# Mutational analysis of an antibody Fv against Prototheca ribosomal protein S8

The starting design was an antibody Fv whose heavy chain lay across the β-strands of Prototheca ribosomal protein S8, while its light chain reached a neighbouring helix. All structures and binding effects described here were computed, not measured. Residues are numbered sequentially along each chain, with antibody residues marked heavy or light.

Target sequence: MSSSLTKFQTAIITLKNNLSIKKKLYVLPYTKLIKTTLILAQNAGFIRNVLVVKLSKTKKIILYKQKYVKNKSLINNIVFYSKPGKRFYIKKKNIKNLPNRQITTYILSTNKGVLTDEEAILKNVGGELLISFN

Starting design: VH: QVQLQQPGADLVRPGVSVKLSCKASGYDFTDYLMNWVKQRPGQGLEWIGMIIPEYDLTRLSQKFKDKATLTVDKSSSTAYMQLSSPTSEDSAVYYCARFDVTYQTFDYWGQGTLVTVSA VL: DIVLTQSPASLTVSLGQRATISCRASKSLYFPNYNYLEWYQQKPGQPPKLLIYRASTLASGIPARFSGSGSRTDFTLTINPVEADDVATYYCQQTRSFPYTFGGGTKLEIK

Folding the sequences together gives this model.
């Protein structure tokens, strides 16, 4: 978990840095957490498509196409919450109280999978609050 | 206008490696994947593998793992496939095809190179 | 490997009639939000030409008389009405998972 969270944060930092580059095709390392988070971003309309490529028995990568409108990325900001040295958990009843949920998508790791705040409310679960983006 | 330009034919002696080219134009070469497809005369289509030009990363089907090598030259927007130790079984038309990760499809194809391995 | 089974192997129709070609996949092609099945037209001496992608989306420049339908494992290409220019071999392909695979093809002929 700690190693997986570190890889996740590094990948999201890479994605955040890629927002300033106008190249369309990008590569990230594969973990289930990174893949699932990118698929959630795709479903929210921030990324055009996510493709997992198995290069060998032991190596997978994730290809994704960044979505731009008028030469600007649709992702304005990414905020990190849970960190390897300081984990951040939220109870199911408190998810509705997260700030600016109308414009901000929150990503949680739960016992029912990696979910958005809306999905976590529907499935009635709390969990580890990873990131938000808008 | 997207174009994938391939030589029409190549006559090859058995055992002598051949390198097929596919020159891309009309788009940013590093924003798409390049794939190679084999079609024996009168037969169907068979996927050989793909290359990610920006990162020089490849994935081959298991059948072609020891037969084909995929490379690119980004400065000339050209993809290459080398066939090692050709036999009569390698006589076919070889297509390059552009793969768009956005839609996960093969949207443009080259005209194909007919490789004939002489006896 | 995902096996694609096309039927029929050949099909003869009159001009103006409907042609229907089937493609069945050995595993579901739906993930996560689309069916990754393509249809191609290939004429002798030419490369395959993309007709349909994601099972039902018409490729740019393709006439509306071509349509695709189906989901998961069962897919259909429909040509209606059939025109003289449609004499060709038609292939389905899956791009859901490696290795990407093609159906065996269906030859369309006109009476």
């Amino acid at each position: 978990m700690s190693s997986s969270l570190t890889k996740f944060q590094t990948a999201i930092i890479t994605l955040k840095n890629n927002l300033s580059i106008k190249k369309k095709l990008y590569v990230l390392p594969y973990t289930k957490l990174i893949k699932t988070t990118l698929i959630l971003a795709q479903n929210a309309g921030f990324i055009r498509n996510v493709l997992v490529v198995k290069l060998s028995k032991t190596k997978k990568i994730i290809l994704y196409k960044q979505k731009y409108v008028k030469n600007k990325s649709l992702i304005n900001n990414i905020v990190f919450y849970s960190k390897p040295g300081k984990r951040f958990y939220i109870k199911k009843k408190n998810i509705k109280n997260l700030p600016n949920r109308q414009i901000t998508t929150y990503i949680l790791s739960t016992n029912k999978g990696v979910l958005t705040d809306e999905e976590a409310i529907l499935k009635n679960v709390g969990g580890e609050l990873l990131i938000s983006f808008n | 206008q997207v174009q994938l330009q391939q030589p029409g034919a190549d006559l090859v002696r058995p055992g002598v490696s051949v390198k097929l080219s596919c020159k891309a134009s009309g788009y940013d070469f590093t924003d798409y994947l390049m794939n190679w497809v084999k079609q024996r005369p009168g037969q169907g289509l068979e996927w050989i593998g793909m290359i990610i030009p920006e990162y020089d990363l490849t994935r081959l089907s298991q059948k072609f793992k020891d037969k084909a090598t995929l490379t690119v030259d980004k400065s000339s927007s050209t993809a290459y496939m080398q066939l090692s130790s050709p036999t009569s079984e390698d006589s076919a038309v070889y297509y390059c095809a552009r793969f768009d990760v956005t839609y996960q499809t093969f949207d443009y194809w080259g005209q194909g190179t007919l490789v004939t391995v002489s006896a | 490997d995902i096996v694609l089974t096309q039927s029929p192997a050949s099909l003869t129709v009159s001009l103006g009639q409907r042609a229907t070609i089937s493609c069945r996949a050995s595993k579901s092609l739906y993930f996560p939000n689309y069916n990754y099945l393509e249809w191609y037209q290939q004429k002798p001496g030419q490369p395959p030409k993309l007709l349909i992608y994601r099972a039902s989306t018409l490729a740019s420049g393709i006439p509306a008389r071509f349509s695709g339908s189906g989901s998961r494992t069962d897919f259909t290409l429909t040509i209606n009405p059939v025109e003289a220019d449609d004499v060709a071999t038609y292939y389905c392909q899956q791009t859901r998972s490696f290795p990407y695979t093609f159906g065996g093809g269906t030859k369309l002929e006109i009476k």

Heavy Leu33, Ile52, Phe99 and Val101 covered a hydrophobic patch formed by target Leu25, Leu51 and Leu63. Heavy Glu54 and Asp100 formed salt bridges with target Lys23 and Lys65, respectively, and CDR-L1 met target Ile39 and Asn43. Each step was made on, and compared with, the best design so far, termed the template.

## 1. Light Pro32→Asn

The predicted effect of light Pro32→Asn was to boost binding. Proline had rested against target Ile39, whereas asparagine hydrogen-bonded to target Asn43, which lost its bond to light Asn33. An amide at this CDR-L1 position may better suit the polar side of the helix. The variant became the template.

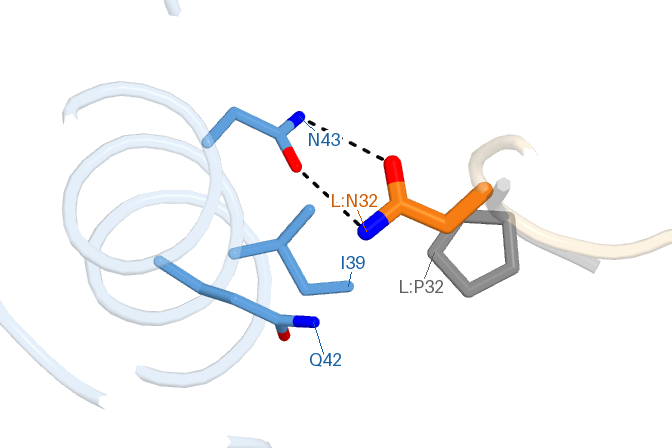
Light Pro32→Asn, with the old side chain in gray, the new one in orange, and target Ile39, Gln42 and Asn43 in blue. In every panel, a dashed line is a polar contact in that particular model; the text counts only contacts that most of the models share.

## 2. Heavy Thr102→Leu

Heavy Thr102→Leu likely made the modelled binder neither tighter nor looser than the template. This CDR-H3 position kept its contact with target Arg48 and added target Lys65 and Lys67, while heavy Tyr103 gained a hydrogen bond to the latter. The extra contacts brought no evident benefit, and the template was kept.

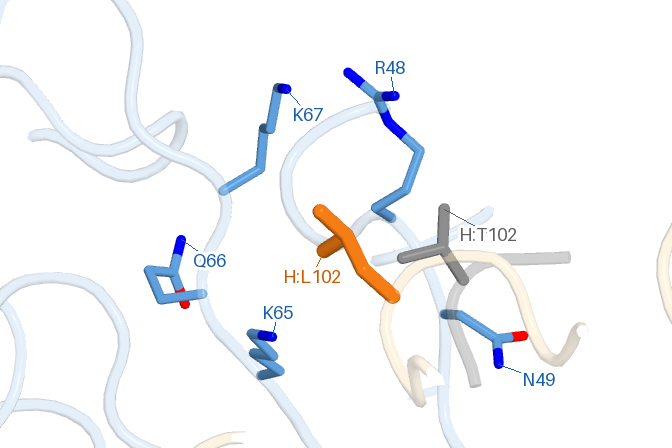
Heavy Thr102→Leu beside target Arg48, Lys65 and Lys67.

## 3. Heavy Tyr55→Glu

In our computational screen, heavy Tyr55→Glu was predicted to leave binding unchanged. Glutamate lay against target Val27 as tyrosine had, suggesting that this CDR-H2 contact did not require a ring. Elsewhere, heavy Gln104 lost contact with target Leu51. Tyrosine was retained.

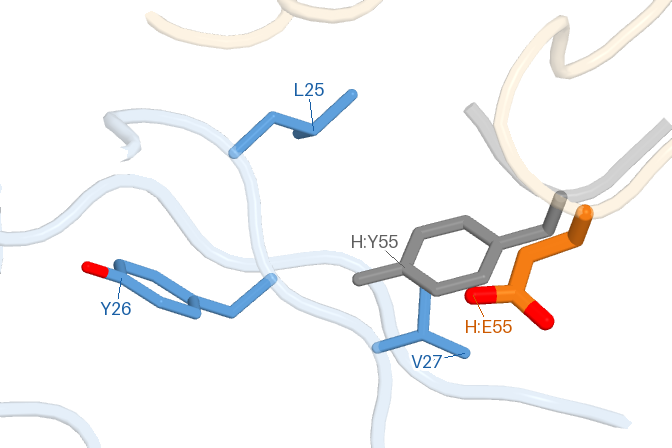
Heavy Tyr55→Glu with target Leu25, Tyr26 and Val27.

## 4. Heavy Val101→Leu

Heavy Val101→Leu seemed to enhance computed affinity. Valine had contacted target Leu25, Leu51 and Lys65, with a backbone hydrogen bond to target Asn49. Leucine preserved these and also pressed against target Asn49, Leu63 and Tyr64. The longer CDR-H3 side chain probably filled the hydrophobic patch more completely, although heavy Asp31 lost its backbone bond to target Lys65. The mutation was carried forward.

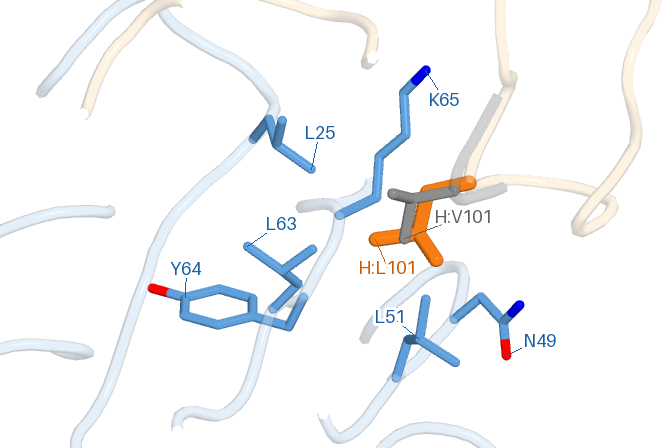
Heavy Val101→Leu among target Leu25, Asn49, Leu51, Leu63, Tyr64 and Lys65.

## 5. Heavy Leu33→Trp

Predicted binding after heavy Leu33→Trp was far weaker. The CDR-H1 leucine had sat against target Leu25 and Leu63. The variant could not be placed reliably on the target, so its contacts were unknown, but an indole may have been too bulky for this space. Leucine stayed.

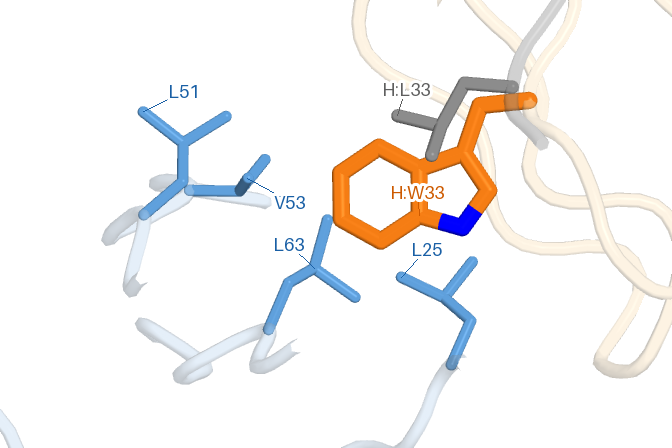
Heavy Leu33→Trp laid onto the template's pose, with target Leu25, Leu51, Val53 and Leu63.

## 6. Light Asn33→Arg

Versus the template, the light Asn33→Arg variant was expected to be an equally good binder. Asparagine had only grazed target Asn43, whereas the longer arginine lay against it. This closer approach to the helix apparently added little, and the template stood.

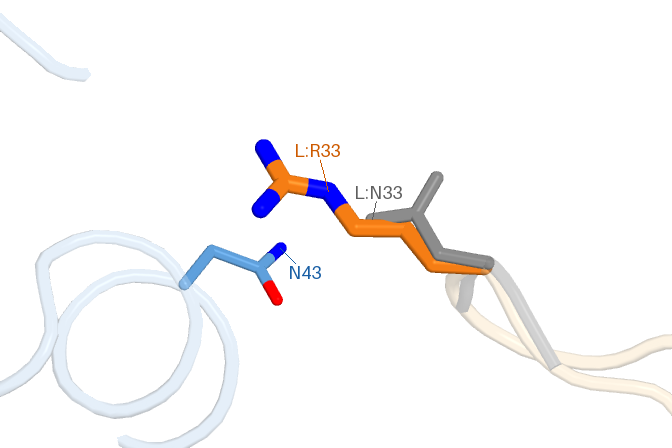
Light Asn33→Arg beside target Asn43.

## 7. Light Thr57→Asn

Light Thr57→Asn essentially left predicted binding as it was. Neither residue at this CDR-L2 position made lasting contact with the target, consistent with a site outside the interface. The mutation was not kept.

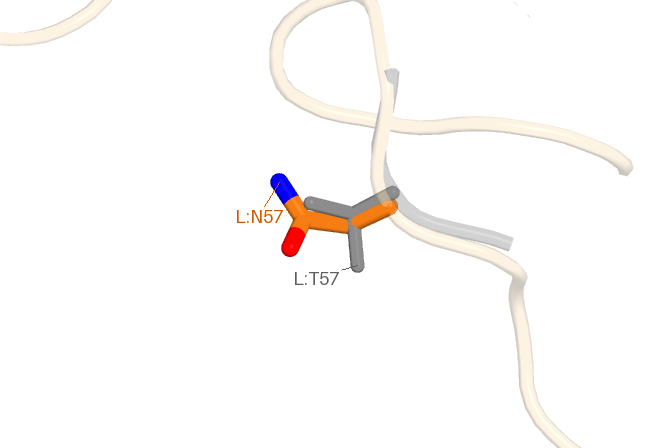
Light Thr57→Asn, with no target residue near enough to be drawn.

## 8. Heavy Ile52→Val

Relative to the template, heavy Ile52→Val likely neither tightened nor loosened modelled binding. Valine, one carbon smaller, still reached target Leu63 from CDR-H2. Target Lys65 regained its hydrogen bond to the heavy Asp31 backbone but lost one to heavy Thr102, possibly an even exchange. Isoleucine was retained.

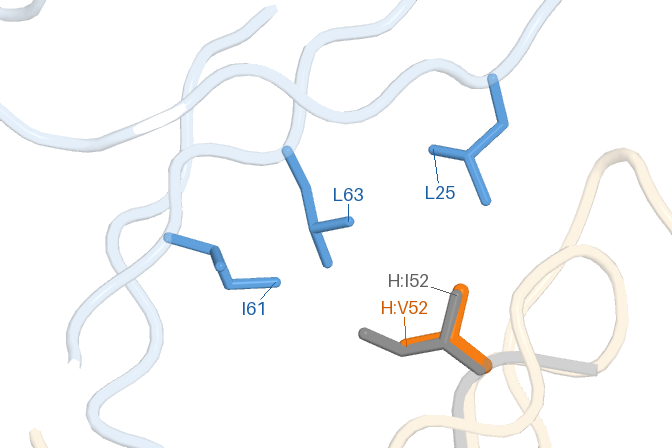
Heavy Ile52→Val with target Leu25, Ile61 and Leu63.

## 9. Heavy Thr102→Asp

The screen predicted that heavy Thr102→Asp would leave binding unchanged. Aspartate stayed against target Arg48 and replaced threonine's hydrogen bond to target Lys65 with a salt bridge, while heavy Leu101 no longer packed against target Asn49. The cost of desolvating a charge may have offset the new attraction. The template was unaltered.

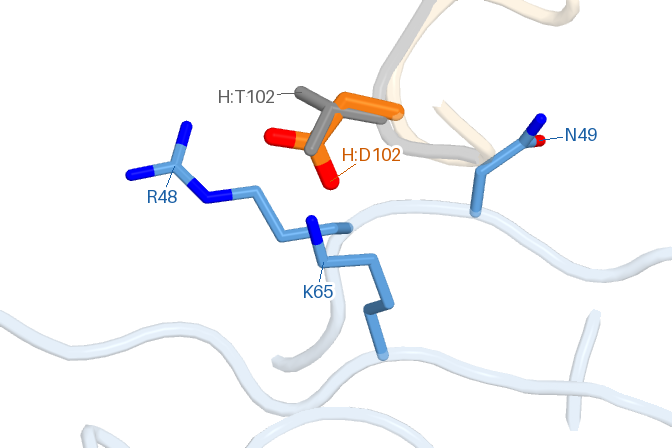
Heavy Thr102→Asp beside target Arg48, Asn49 and Lys65.

## 10. Heavy Arg59→Leu

Heavy Arg59→Leu seemed to leave computed affinity intact. The CDR-H2 arginine had lain along target Lys54 and hydrogen-bonded to its backbone, whereas leucine met target Val53. A hydrophobic contact apparently compensated for a polar one. Arginine was kept.

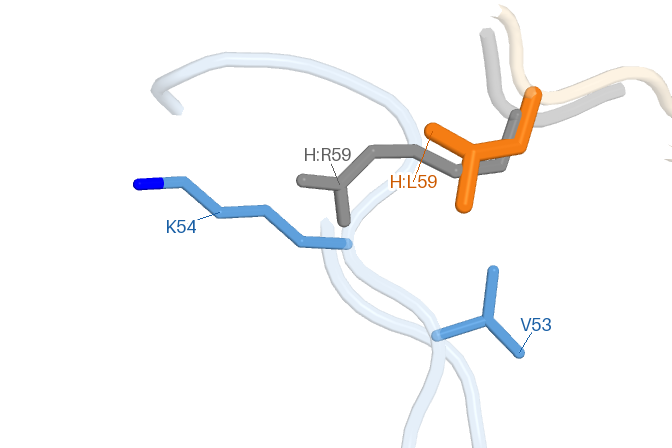
Heavy Arg59→Leu with target Val53 and Lys54.

## 11. Light Phe98→Tyr

Binding after light Phe98→Tyr was predicted to be weaker. Both rings met target Val53 from CDR-L3, so the contacts did not explain the decline. The added hydroxyl may have been poorly accommodated beside a nonpolar surface. The mutation was discarded.

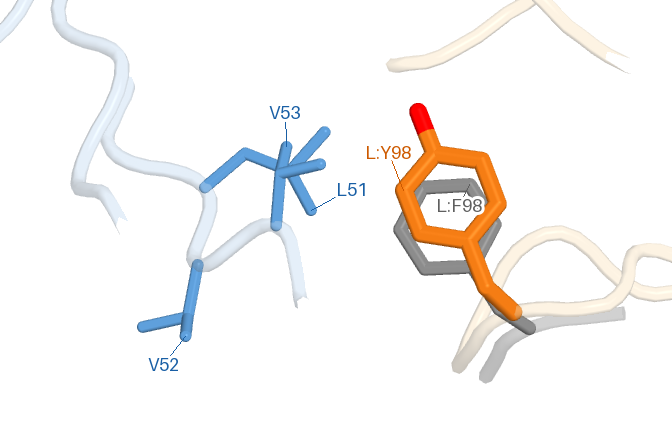
Light Phe98→Tyr near target Leu51, Val52 and Val53.

## 12. Heavy Leu33→Val + light Asn33→Arg + light Phe98→Pro

Versus the template, the heavy Leu33→Val + light Asn33→Arg + light Phe98→Pro variant was expected to be the stronger binder. Heavy Val33 only brushed target Leu25 and Leu63, and light Pro98 largely withdrew from target Val53. Light Arg33 lay against target Asn43 and hydrogen-bonded to it.

Elsewhere, heavy Asp31 recovered its backbone bond to target Lys65, heavy Leu57 reached target Val27, and heavy Arg59 shifted its packing from target Lys54 to Leu55. The smaller side chains may have let neighbouring loops settle closer, but this step isolated no single mutation. All three entered the template.

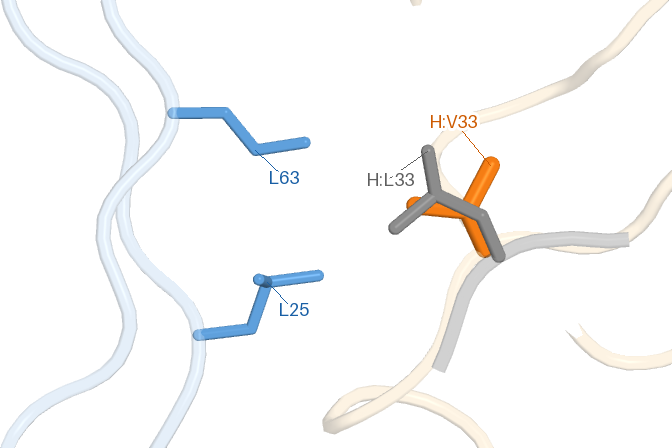
Heavy Leu33→Val with target Leu25 and Leu63.

## 13. Heavy Asp100→Met

The predicted effect of heavy Asp100→Met was to reduce binding. The CDR-H3 salt bridge to target Lys65 disappeared, and methionine found no stable partner. Heavy Asp31 also lost its bond to that lysine, and heavy Leu101 its packing against target Asn49. The acid probably helped to organize this region, and it was retained.

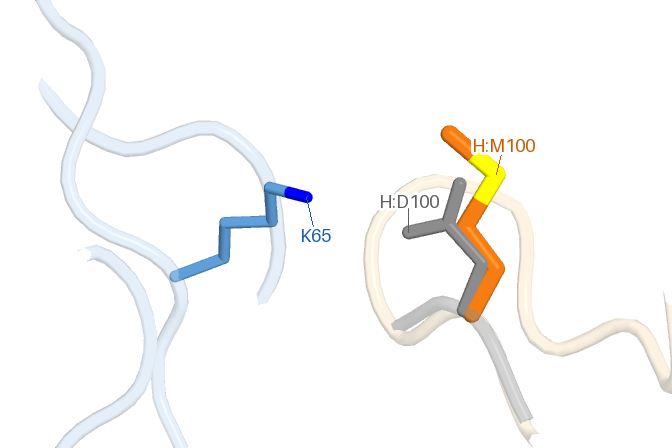
Heavy Asp100→Met beside target Lys65.

## 14. Heavy Thr102→Val

Heavy Thr102→Val likely made the modelled binder looser than the template. Threonine had only skimmed target Arg48, Asn49 and Lys65 in this background. Valine made fuller contact with both basic residues, but the heavy Asp100 salt bridge was lost, as was heavy Leu101 packing against target Asn49. Since leucine had been tolerated on an earlier template, these indirect losses seemed a likelier cause than hydrophobicity itself. Threonine stayed.

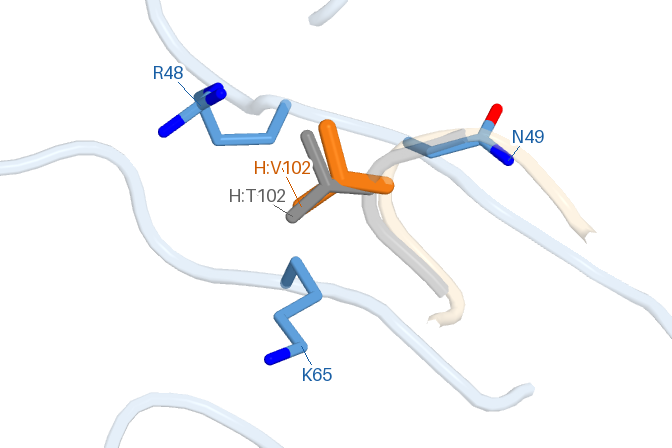
Heavy Thr102→Val with target Arg48, Asn49 and Lys65.

## 15. Heavy Met50→Phe + heavy Phe99→Leu + heavy Leu101→Phe

In our computational screen, heavy Met50→Phe + heavy Phe99→Leu + heavy Leu101→Phe was predicted to weaken binding greatly. Heavy Phe50 kept methionine's contact with target Val53 and added target Leu55, but heavy Leu99 lost target Leu51. Heavy Phe101 touched the same residues as leucine, although the backbone bond to target Asn49 passed to heavy Thr102. Heavy Asp31, Ile52 and Tyr55 also lost interactions. Redistributing aromatic bulk may have distorted the fit, though the individual effects could not be separated. None of the mutations was kept.

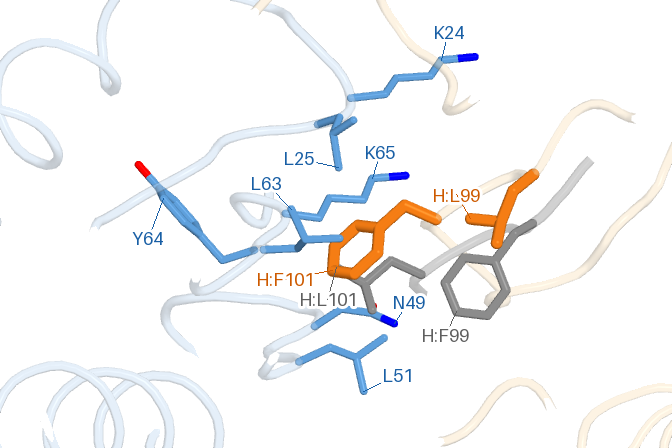
Heavy Leu101→Phe + heavy Phe99→Leu among target Leu25, Asn49, Leu51, Leu63 and Lys65.

## 16. Heavy Asp28→Thr + heavy Ile52→Pro + heavy Asp100→Tyr

Heavy Asp28→Thr + heavy Ile52→Pro + heavy Asp100→Tyr seemed to diminish computed affinity sharply. The salt bridges from heavy Asp28 to target Lys23 and from heavy Asp100 to target Lys65 vanished, and proline scarcely reached target Leu63. Target Lys23 gained a bridge to heavy Glu54 but lost a hydrogen bond to heavy Thr30. Lost charge pairing was a plausible contributor, as in step 13, but proline may also have reshaped CDR-H2. The template was kept.

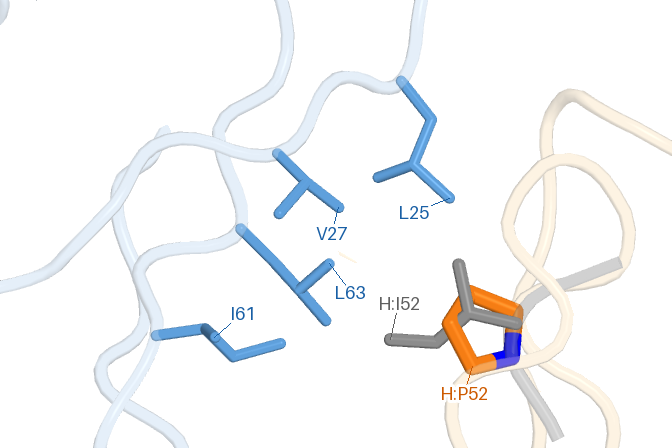
Heavy Ile52→Pro with target Leu25, Val27, Ile61 and Leu63.

## 17. Light Arg33→Asn

Predicted binding after light Arg33→Asn was about the same. The reversion removed both the hydrogen bond and the packing with target Asn43. Together with step 6, this suggested that the gain in step 12 came from heavy Leu33→Val, light Phe98→Pro or both. Arginine remained in the template.

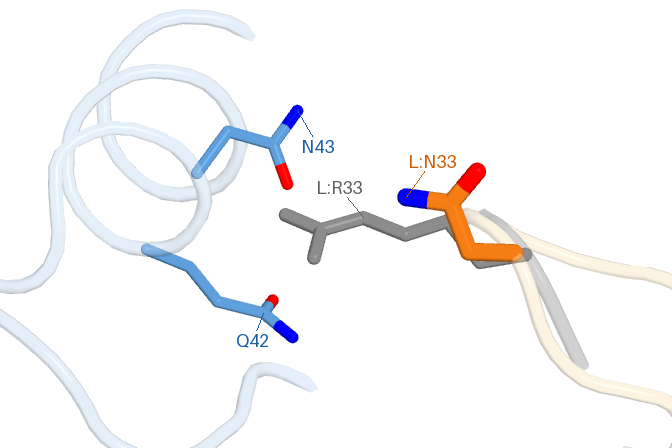
Light Arg33→Asn near target Gln42 and Asn43.

## Final design

The best design was the step 12 variant, carrying heavy Leu33→Val + heavy Val101→Leu + light Pro32→Asn + light Asn33→Arg + light Phe98→Pro. It was predicted to bind far better than the starting design, with a confidently modelled interface.

Final sequence: VH: QVQLQQPGADLVRPGVSVKLSCKASGYDFTDYVMNWVKQRPGQGLEWIGMIIPEYDLTRLSQKFKDKATLTVDKSSSTAYMQLSSPTSEDSAVYYCARFDLTYQTFDYWGQGTLVTVSA VL: DIVLTQSPASLTVSLGQRATISCRASKSLYFNRYNYLEWYQQKPGQPPKLLIYRASTLASGIPARFSGSGSRTDFTLTINPVEADDVATYYCQQTRSPPYTFGGGTKLEIK

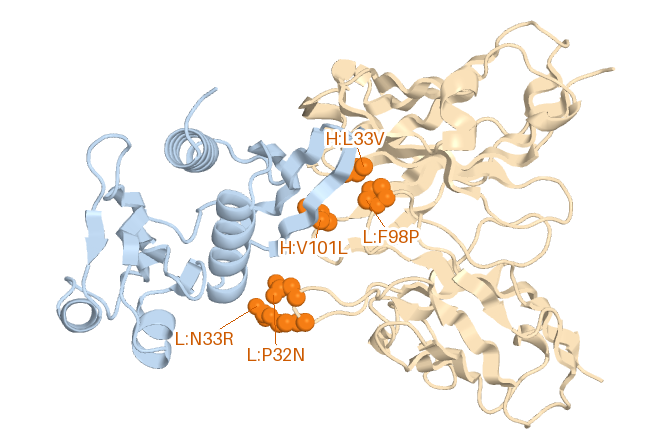
The final complex, with the target in pale blue, the binder in pale orange and side chains that differ from the start as orange spheres.

## What the predictions favored

On the target's strands, the predictions favored a fitted hydrophobic core. Leucine outperformed valine at heavy 101, spanning target Leu25, Leu51 and Leu63, with heavy Phe99 and isoleucine or valine at heavy 52 alongside. Smaller residues at heavy 33 and light 98 were favored when introduced together.

Around this core, they favored aspartate at heavy 100 for target Lys65 and asparagine at light 32, which hydrogen-bonded to target Gln42 and Asn43 in the final design. Heavy Asp28 paired with target Lys23, although its contribution was never isolated. Heavy 55, heavy 59, light 33 and light 57 tolerated the substitutions tried, and additional contacts alone did not ensure a gain.

The predictions argued against tryptophan at heavy 33, tyrosine at light 98, rearranging several core side chains to move aromatic bulk, and mutations that broke the heavy Asp100 salt bridge, whether directly or from nearby heavy 102.